The binder covers a surface of a Stutzerimonas STAS domain-containing protein formed by a strand near the N-terminus, an adjoining helix and the loops around them. The binder is a nanobody, and both chains are numbered sequentially, without an antibody numbering scheme.

Target: MSEVNKRTCVPLEGPLTIYTAADSKAALLPLIQPELELEFDLTLVDEVDCAGLQLLILAGREAKRLGGQLILTHHSPAVIAALELSGLGSVLGNPSANGQLAGEAS

Starting design: EVQLVESGGGLVQAGGSLRLSCVASGIGAGLKVMAWYRQPPGNERDWVATIYRKITKYADSVKGRFTVSRDNAKNTLYLQMNSLEPEDTATYYCWDVTRNIWGQGTLVTVSS

The two are predicted to dock like this:
């Protein structure tokens, strides 16, 4: 049923960096639940580094492990730049191609 | 230990408004990532809106008509529903996404 908006969309904000990683992990990983279709809206993520990208990878892997899915959308310029520098665009999704997180099975 | 109770549902004519409340109670009941869902009769639950900190996101079908808000002092989540249409008829649930706790639901019926 529901032809629209089956995923729960959670808007993220602020930096996802080594300096925020512990707090971000504590806030975001509990949102990953069995068989849950979850979307993180990245519009307001204004700074990200390798630690932030690794957290998003971990979240995607956990979602897939639990039988659900994590989709990343609205990649901000900061997120796009970090993905380009790290080469993780195929793992975390390409905004123009898709927003799916590559987790361990993608 | 945390419990959610919705209220404010009822019968309203098309074009009308309702305000739903969701009160969180119990030790450690501070609001985290919260969402509203609705279940139309005979159908699955559909996502309506999410609030995290001060940032909100809405399903396209309700954008511009519904507003989610929260009162952290009262541990209460609100859904203001304006310009209601019969298609909005559903049982509305609040969901503490962080804790994976659902309320019991409150029925909204919009008559033409």
């Amino acid at each position: 049923m529901s032809e629209v908006n089956k995923r729960t969309c959670v808007p993220l904000e602020g930096p996802l960096t080594i300096y925020t990683a512990a707090d971000s992990k504590a806030a975001l990983l509990p949102l990953i639940q069995p068989e849950l279709e979850l979307e993180f809206d990245l519009t307001l993520v204004d700074e990200v580094d390798c630690a932030g990208l690794q957290l998003l990878i971990l979240a995607g892997r956990e979602a897939k492990r639990l039988g659900g899915q994590l989709i990343l959308t609205h990649h901000s310029p900061a997120v796009i730049a970090a993905l380009e520098l790290s080469g993780l665009g195929s793992v975390l999704g390409n905004p123009s191609a898709n927003g799916q997180l590559a987790g361990e099975a993608s | 230990e945390v419990q959610l109770v919705e209220s404010g549902g009822g019968l309203v004519q098309a074009g009308g408004s309702l305000r739903l409340s969701c009160v969180a109670s119990g030790i450690g009941a501070g609001l985290k990532v919260m969402a509203w869902y609705r279940q139309p009769p005979g159908n699955e639950r559909d996502w309506v809106a999410t609030i995290y900190r001060k940032i909100t996101k809405y399903a396209d079908s309700v954008k511009g008509r519904f507003t989610v808000s929260r009162d952290n002092a009262k541990n209460t989540l609100y859904l203001q529903m304006n310009s209601l249409e019969p298609e909005d008829t559903a049982t509305y649930y609040c969901w503490d996404v962080t804790r994976n706790i659902w309320g019991q639901g409150t029925l909204v019926t919009v008559s033409s």

In the starting design, the binder's framework and CDR2 lie along the target's T8–P11 strand, with the target's charged K6, E13 and D41 around it. CDR1 and CDR3 reach the target's helical L31, and CDR3 also meets its Q33 and L36. All structures, and all effects of a change on binding, are computed rather than measured. Each mutant is made from, and compared with, the best design so far, called the baseline.

The first mutant is V97I in CDR3, where the valine rests against target L31. The change is predicted to be an improvement and enters the baseline. Isoleucine keeps the L31 contact and adds a backbone hydrogen bond to target Q33, while binder R53 stops packing on target E13. The extra carbon probably fills the space beside L31 better and may settle the loop against Q33.

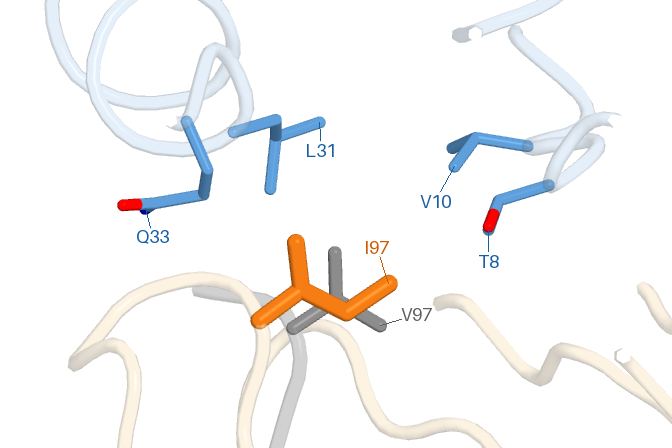
V97I near target V10, L31 and Q33, with the old side chain in gray, the new one in orange and target residues in blue. Each close-up shows one of several predicted models, with close polar atoms joined by dashes; the description keeps to bonds found in a majority of the models.

Y52E replaces a CDR2 tyrosine that only grazes target P11 and A27. Next to the baseline, this mutant is predicted to bind far worse, and it is dropped. No reliable pose emerges, so its contacts are unknown. A carboxylate may be poorly tolerated beside these nonpolar residues and near the target's acidic E13.

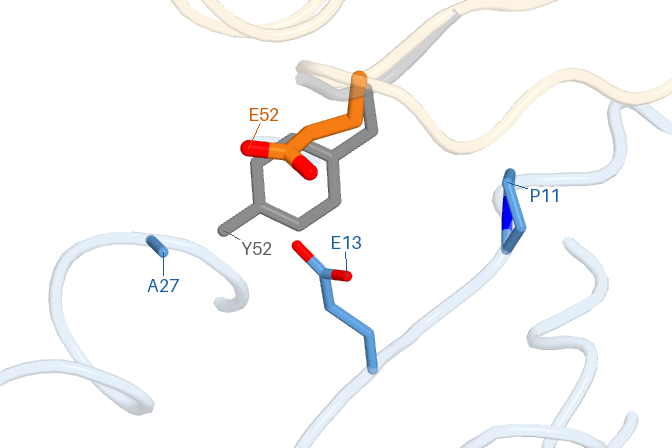
Y52E overlaid on the baseline's pose, with target P11, E13 and A27.

Y52L puts leucine in place of the same lightly engaged tyrosine. With this change, the binder is expected to grip the target more loosely, so the tyrosine stays. The leucine packs against target P11 and E13, and these closer contacts do not explain the loss.

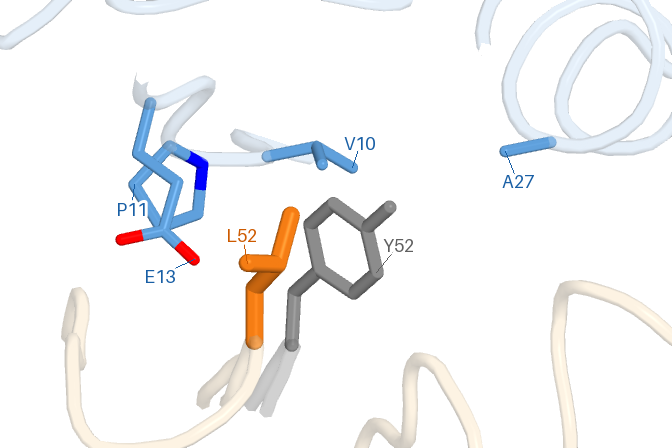
Y52L with target V10, P11, E13 and A27.

R53K alters the CDR2 arginine that forms a salt bridge with target E13. It makes for an essentially unchanged binder in the predictions and is not adopted. Lysine retains the bridge and also packs on E13, which suggests that either positive side chain can serve this acidic loop residue.

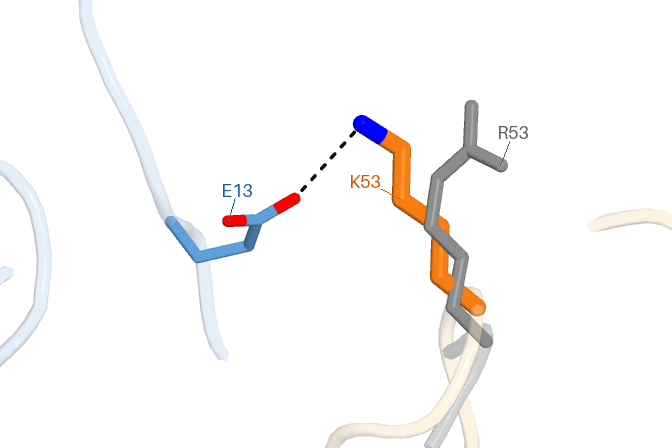
R53K with target E13.

T56V+N100L combines a change at a CDR2 threonine that brushes target P11 with one at a CDR3 asparagine that packs on and hydrogen-bonds to target Q33. The pair renders the binder less potent in the model and is set aside. V56 remains peripheral. L100 still lies against Q33, but its side chain cannot hydrogen-bond, and the backbone bond from binder I97 to Q33 also disappears. Losing both bonds is a plausible cause, although the two changes are not tested separately.

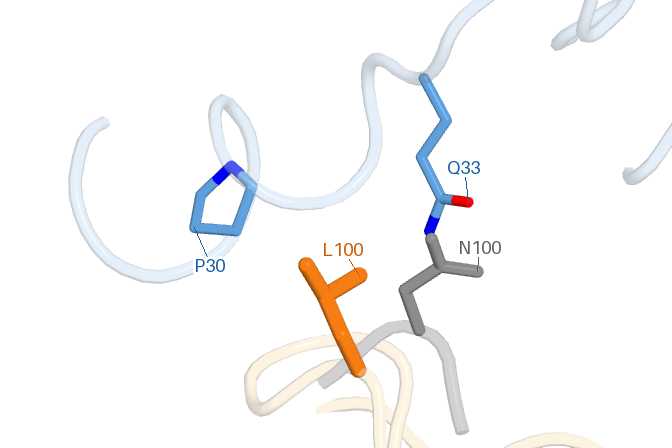
N100L with target P30 and Q33.

In T50N+I97R, the CDR2 threonine being replaced hydrogen-bonds to the backbone of target C9 and packs on V10, while the isoleucine contacts target L31 and Q33. This mutant is likely a large setback and is discarded. It has no dependable pose. Asparagine could disturb the fit against the strand, and arginine would bring a charge into a nonpolar patch, so either might be responsible.

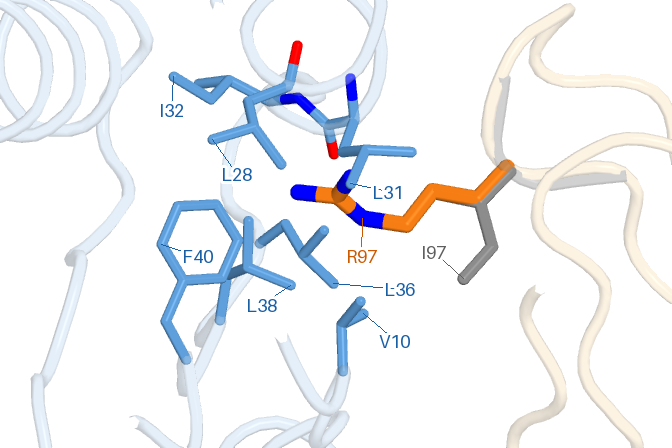
I97R overlaid on the baseline's pose, with target residues including V10, L31, L36 and F40.

Y52S+N100Y exchanges the tyrosine at the edge of target P11 and A27, along with the asparagine bonded to target Q33. Predicted binding is far worse than the baseline's, and neither change is kept. The complex cannot be modelled with confidence. A bulky ring at position 100 may disrupt the pairing with Q33, but the serine's share of the loss is unknown.

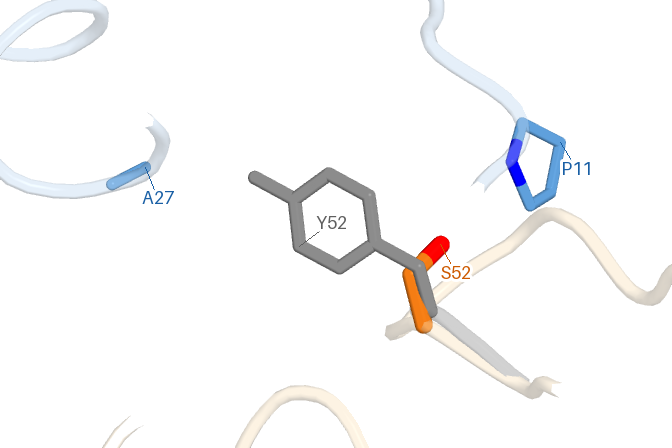
Y52S overlaid on the baseline's pose, with target P11 and A27.

I55L changes a CDR2 isoleucine that sits against target P11, E13 and L44. Once it is made, the binder is expected to hold the target more tightly, and L55 joins I97 in the baseline. Leucine preserves all three contacts and also reaches target L12. Because the two side chains are isomers, the gain probably comes from shape, with leucine's more distant branch point fitting better between the strand and the loops.

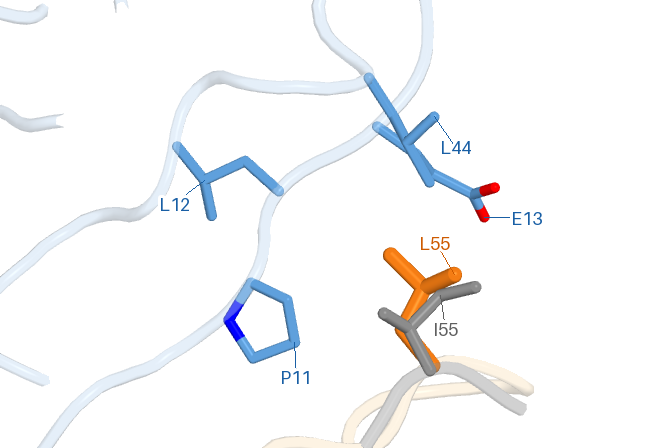
I55L with target P11, L12, E13 and L44.

T98L+N100S alters two CDR3 residues, a threonine resting on target P30 and the asparagine bonded to target Q33. The combination makes for a far worse binder by computation and is rejected. L98 still meets P30, but the shorter S100 hardly reaches Q33 and makes no hydrogen bond to it. Elsewhere, binder W47 gains contact with target R7, and binder R53 loses its salt bridge to target E13. The weakened hold on Q33 may matter, as in the earlier mutants at position 100, though the leucine could also contribute.

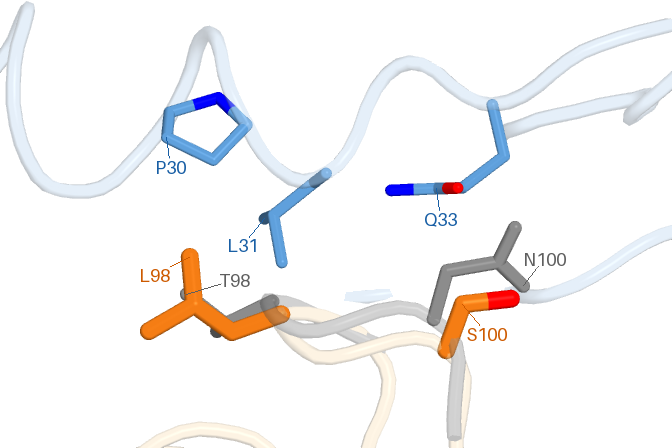
T98L+N100S with target P30, L31 and Q33.

T50H+I97F places rings where threonine bonds to the target's C9 backbone and where isoleucine lies against target L31. It renders the binder far less potent in the predictions, and the baseline stands. No trustworthy pose is found. One or both rings may be too large for sites that compact, β-branched side chains already fill.

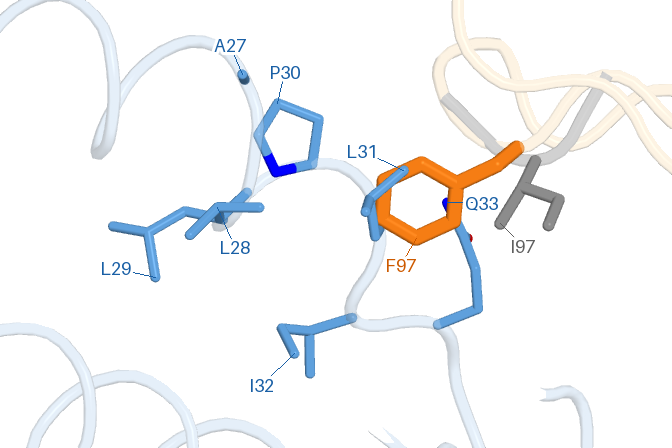
I97F overlaid on the baseline's pose, with the target's A27–Q33 segment.

K57M replaces a CDR2 lysine that lies across target C9 and P11 and forms a salt bridge with target D41. This is likely a large setback, and the lysine is retained. Methionine packs on all three residues but cannot pair with the aspartate, and the bridge from binder R53 to target E13 is lost as well. Since packing survives, the positive charge appears to be the important feature here.

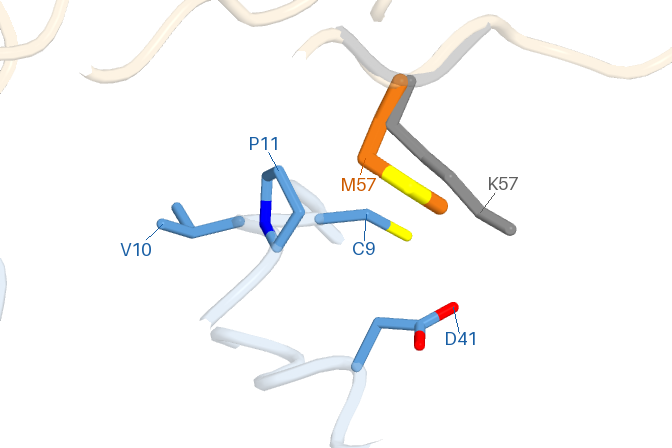
K57M with target C9, V10, P11 and D41.

K57R+T98S changes that same D41-bridging lysine together with the threonine on target P30. Compared with the baseline, the mutant is predicted to bind better, and both changes are carried forward. R57 keeps the salt bridge and the packing on C9 and P11, while S98 only skims target A27, P30, L31 and Q33. Binder W47 picks up target R7, and binder L55 loses target L12. Arginine's broader charged group may suit D41, or serine may ease crowding at the helix, but neither can be credited alone.

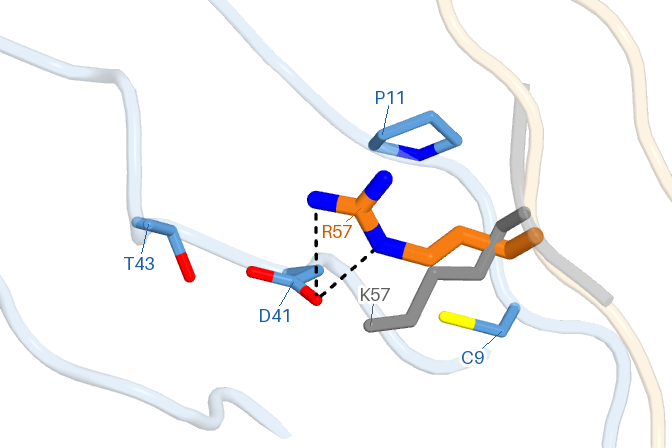
K57R with target C9, P11, D41 and T43.

R53N+I97R removes the arginine paired with target E13 and the isoleucine beside target L31. With both changes made, the binder is expected to grip far more loosely, and the mutant is not kept. Its pose is too uncertain to assign contacts. Asparagine cannot form the salt bridge, and both mutants containing I97R fare very poorly, which is consistent with an unfavorable charge near L31 but does not isolate that effect.

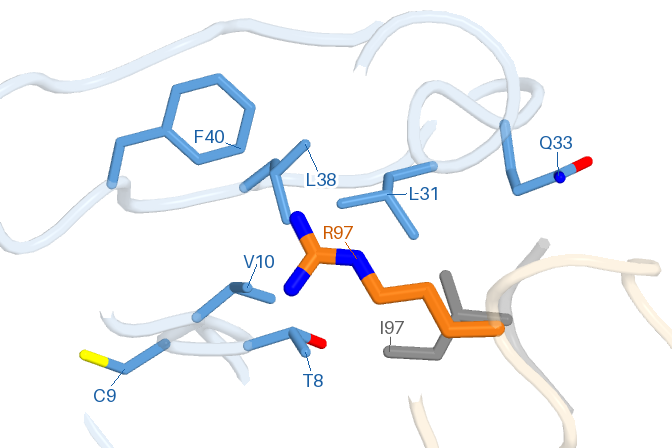
I97R overlaid on the baseline's pose, with target residues including V10, L31, Q33 and F40.

S98H enlarges the serine that lightly touches target A27, P30, L31 and Q33. It makes for a worse binder in the model, so the serine remains. Histidine packs on P30 alone. Together with the earlier leucine and serine mutants, this suggests that a small side chain suits the position better than a large one pressed against the helix.

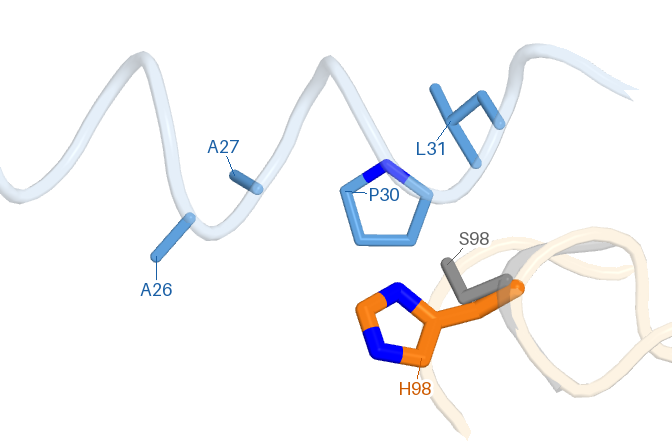
S98H with target A26, A27, P30 and L31.

G30S changes a CDR1 glycine that has no persistent contact with the target. The binder is predicted to be neither more nor less potent, and the change is not adopted. Serine makes no lasting contact either, which probably explains the lack of effect.

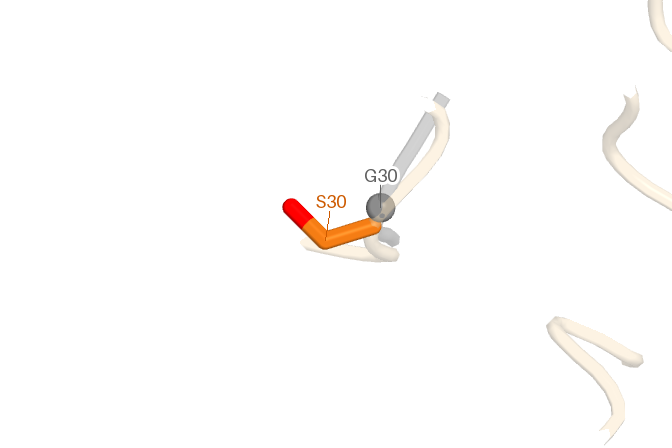
G30S, with no target residue close enough to be drawn.

Y52T replaces the tyrosine that, in this baseline, grazes target V10, P11 and A27. The change is likely a wash, and the baseline is unchanged. Threonine packs on P11, and binder T50, K54 and S98 gain contacts with target C9, E13 and P30, respectively, while the salt bridge from binder R53 to E13 is lost. These shifts may offset one another. An aromatic ring thus seems unnecessary at position 52, though the contacts do not explain why threonine is tolerated when leucine, on an earlier baseline, is not.

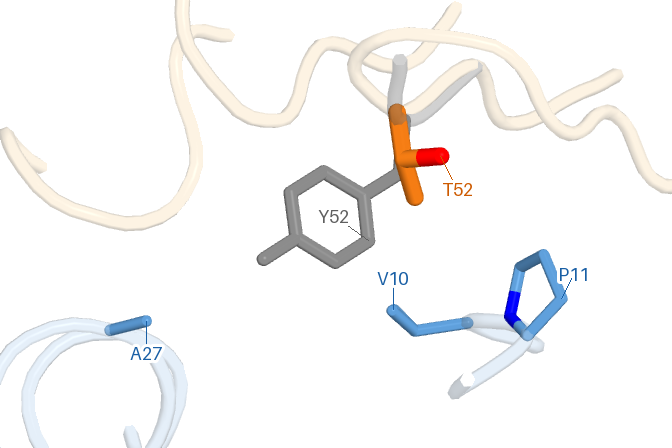
Y52T with target V10, P11 and A27.

The best design overall is I55L+K57R+V97I+T98S. It is predicted to bind far better than the starting design, and its modelled interface is of moderate confidence.

Final design: EVQLVESGGGLVQAGGSLRLSCVASGIGAGLKVMAWYRQPPGNERDWVATIYRKLTRYADSVKGRFTVSRDNAKNTLYLQMNSLEPEDTATYYCWDISRNIWGQGTLVTVSS

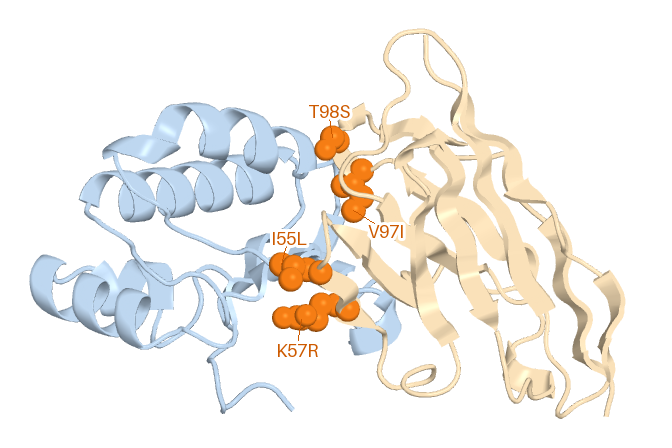
The final complex, with the target in pale blue, the binder in pale orange and the side chains that differ from the start as orange spheres.

The predictions favor a binder that follows the target's N-terminal strand closely and pairs with the polar residues around it. Binder Y37 and T50 hydrogen-bond to target T8 and the C9 backbone, W47 covers target R7–C9, and V33 and W95 pack on target V10/L31 and Q33/L36, respectively. Of these, only T50 is varied. The preferred nonpolar side chains are medium-sized and aliphatic, with leucine at binder position 55 against target P11 and L44, and isoleucine at 97 against target L31. Position 57 calls for a positive charge facing target D41, whereas 53 accepts arginine or lysine facing target E13 and its bridge seems less critical. A small residue is favored at 98, asparagine at 100 for bonding to target Q33, and tyrosine or threonine at 52.

The clearest changes to avoid are methionine at 57, glutamate or leucine at 52, and histidine at 98. The predictions also argue against larger residues at 50, charged or aromatic residues at 97, and replacing N100, although that evidence comes only from paired changes.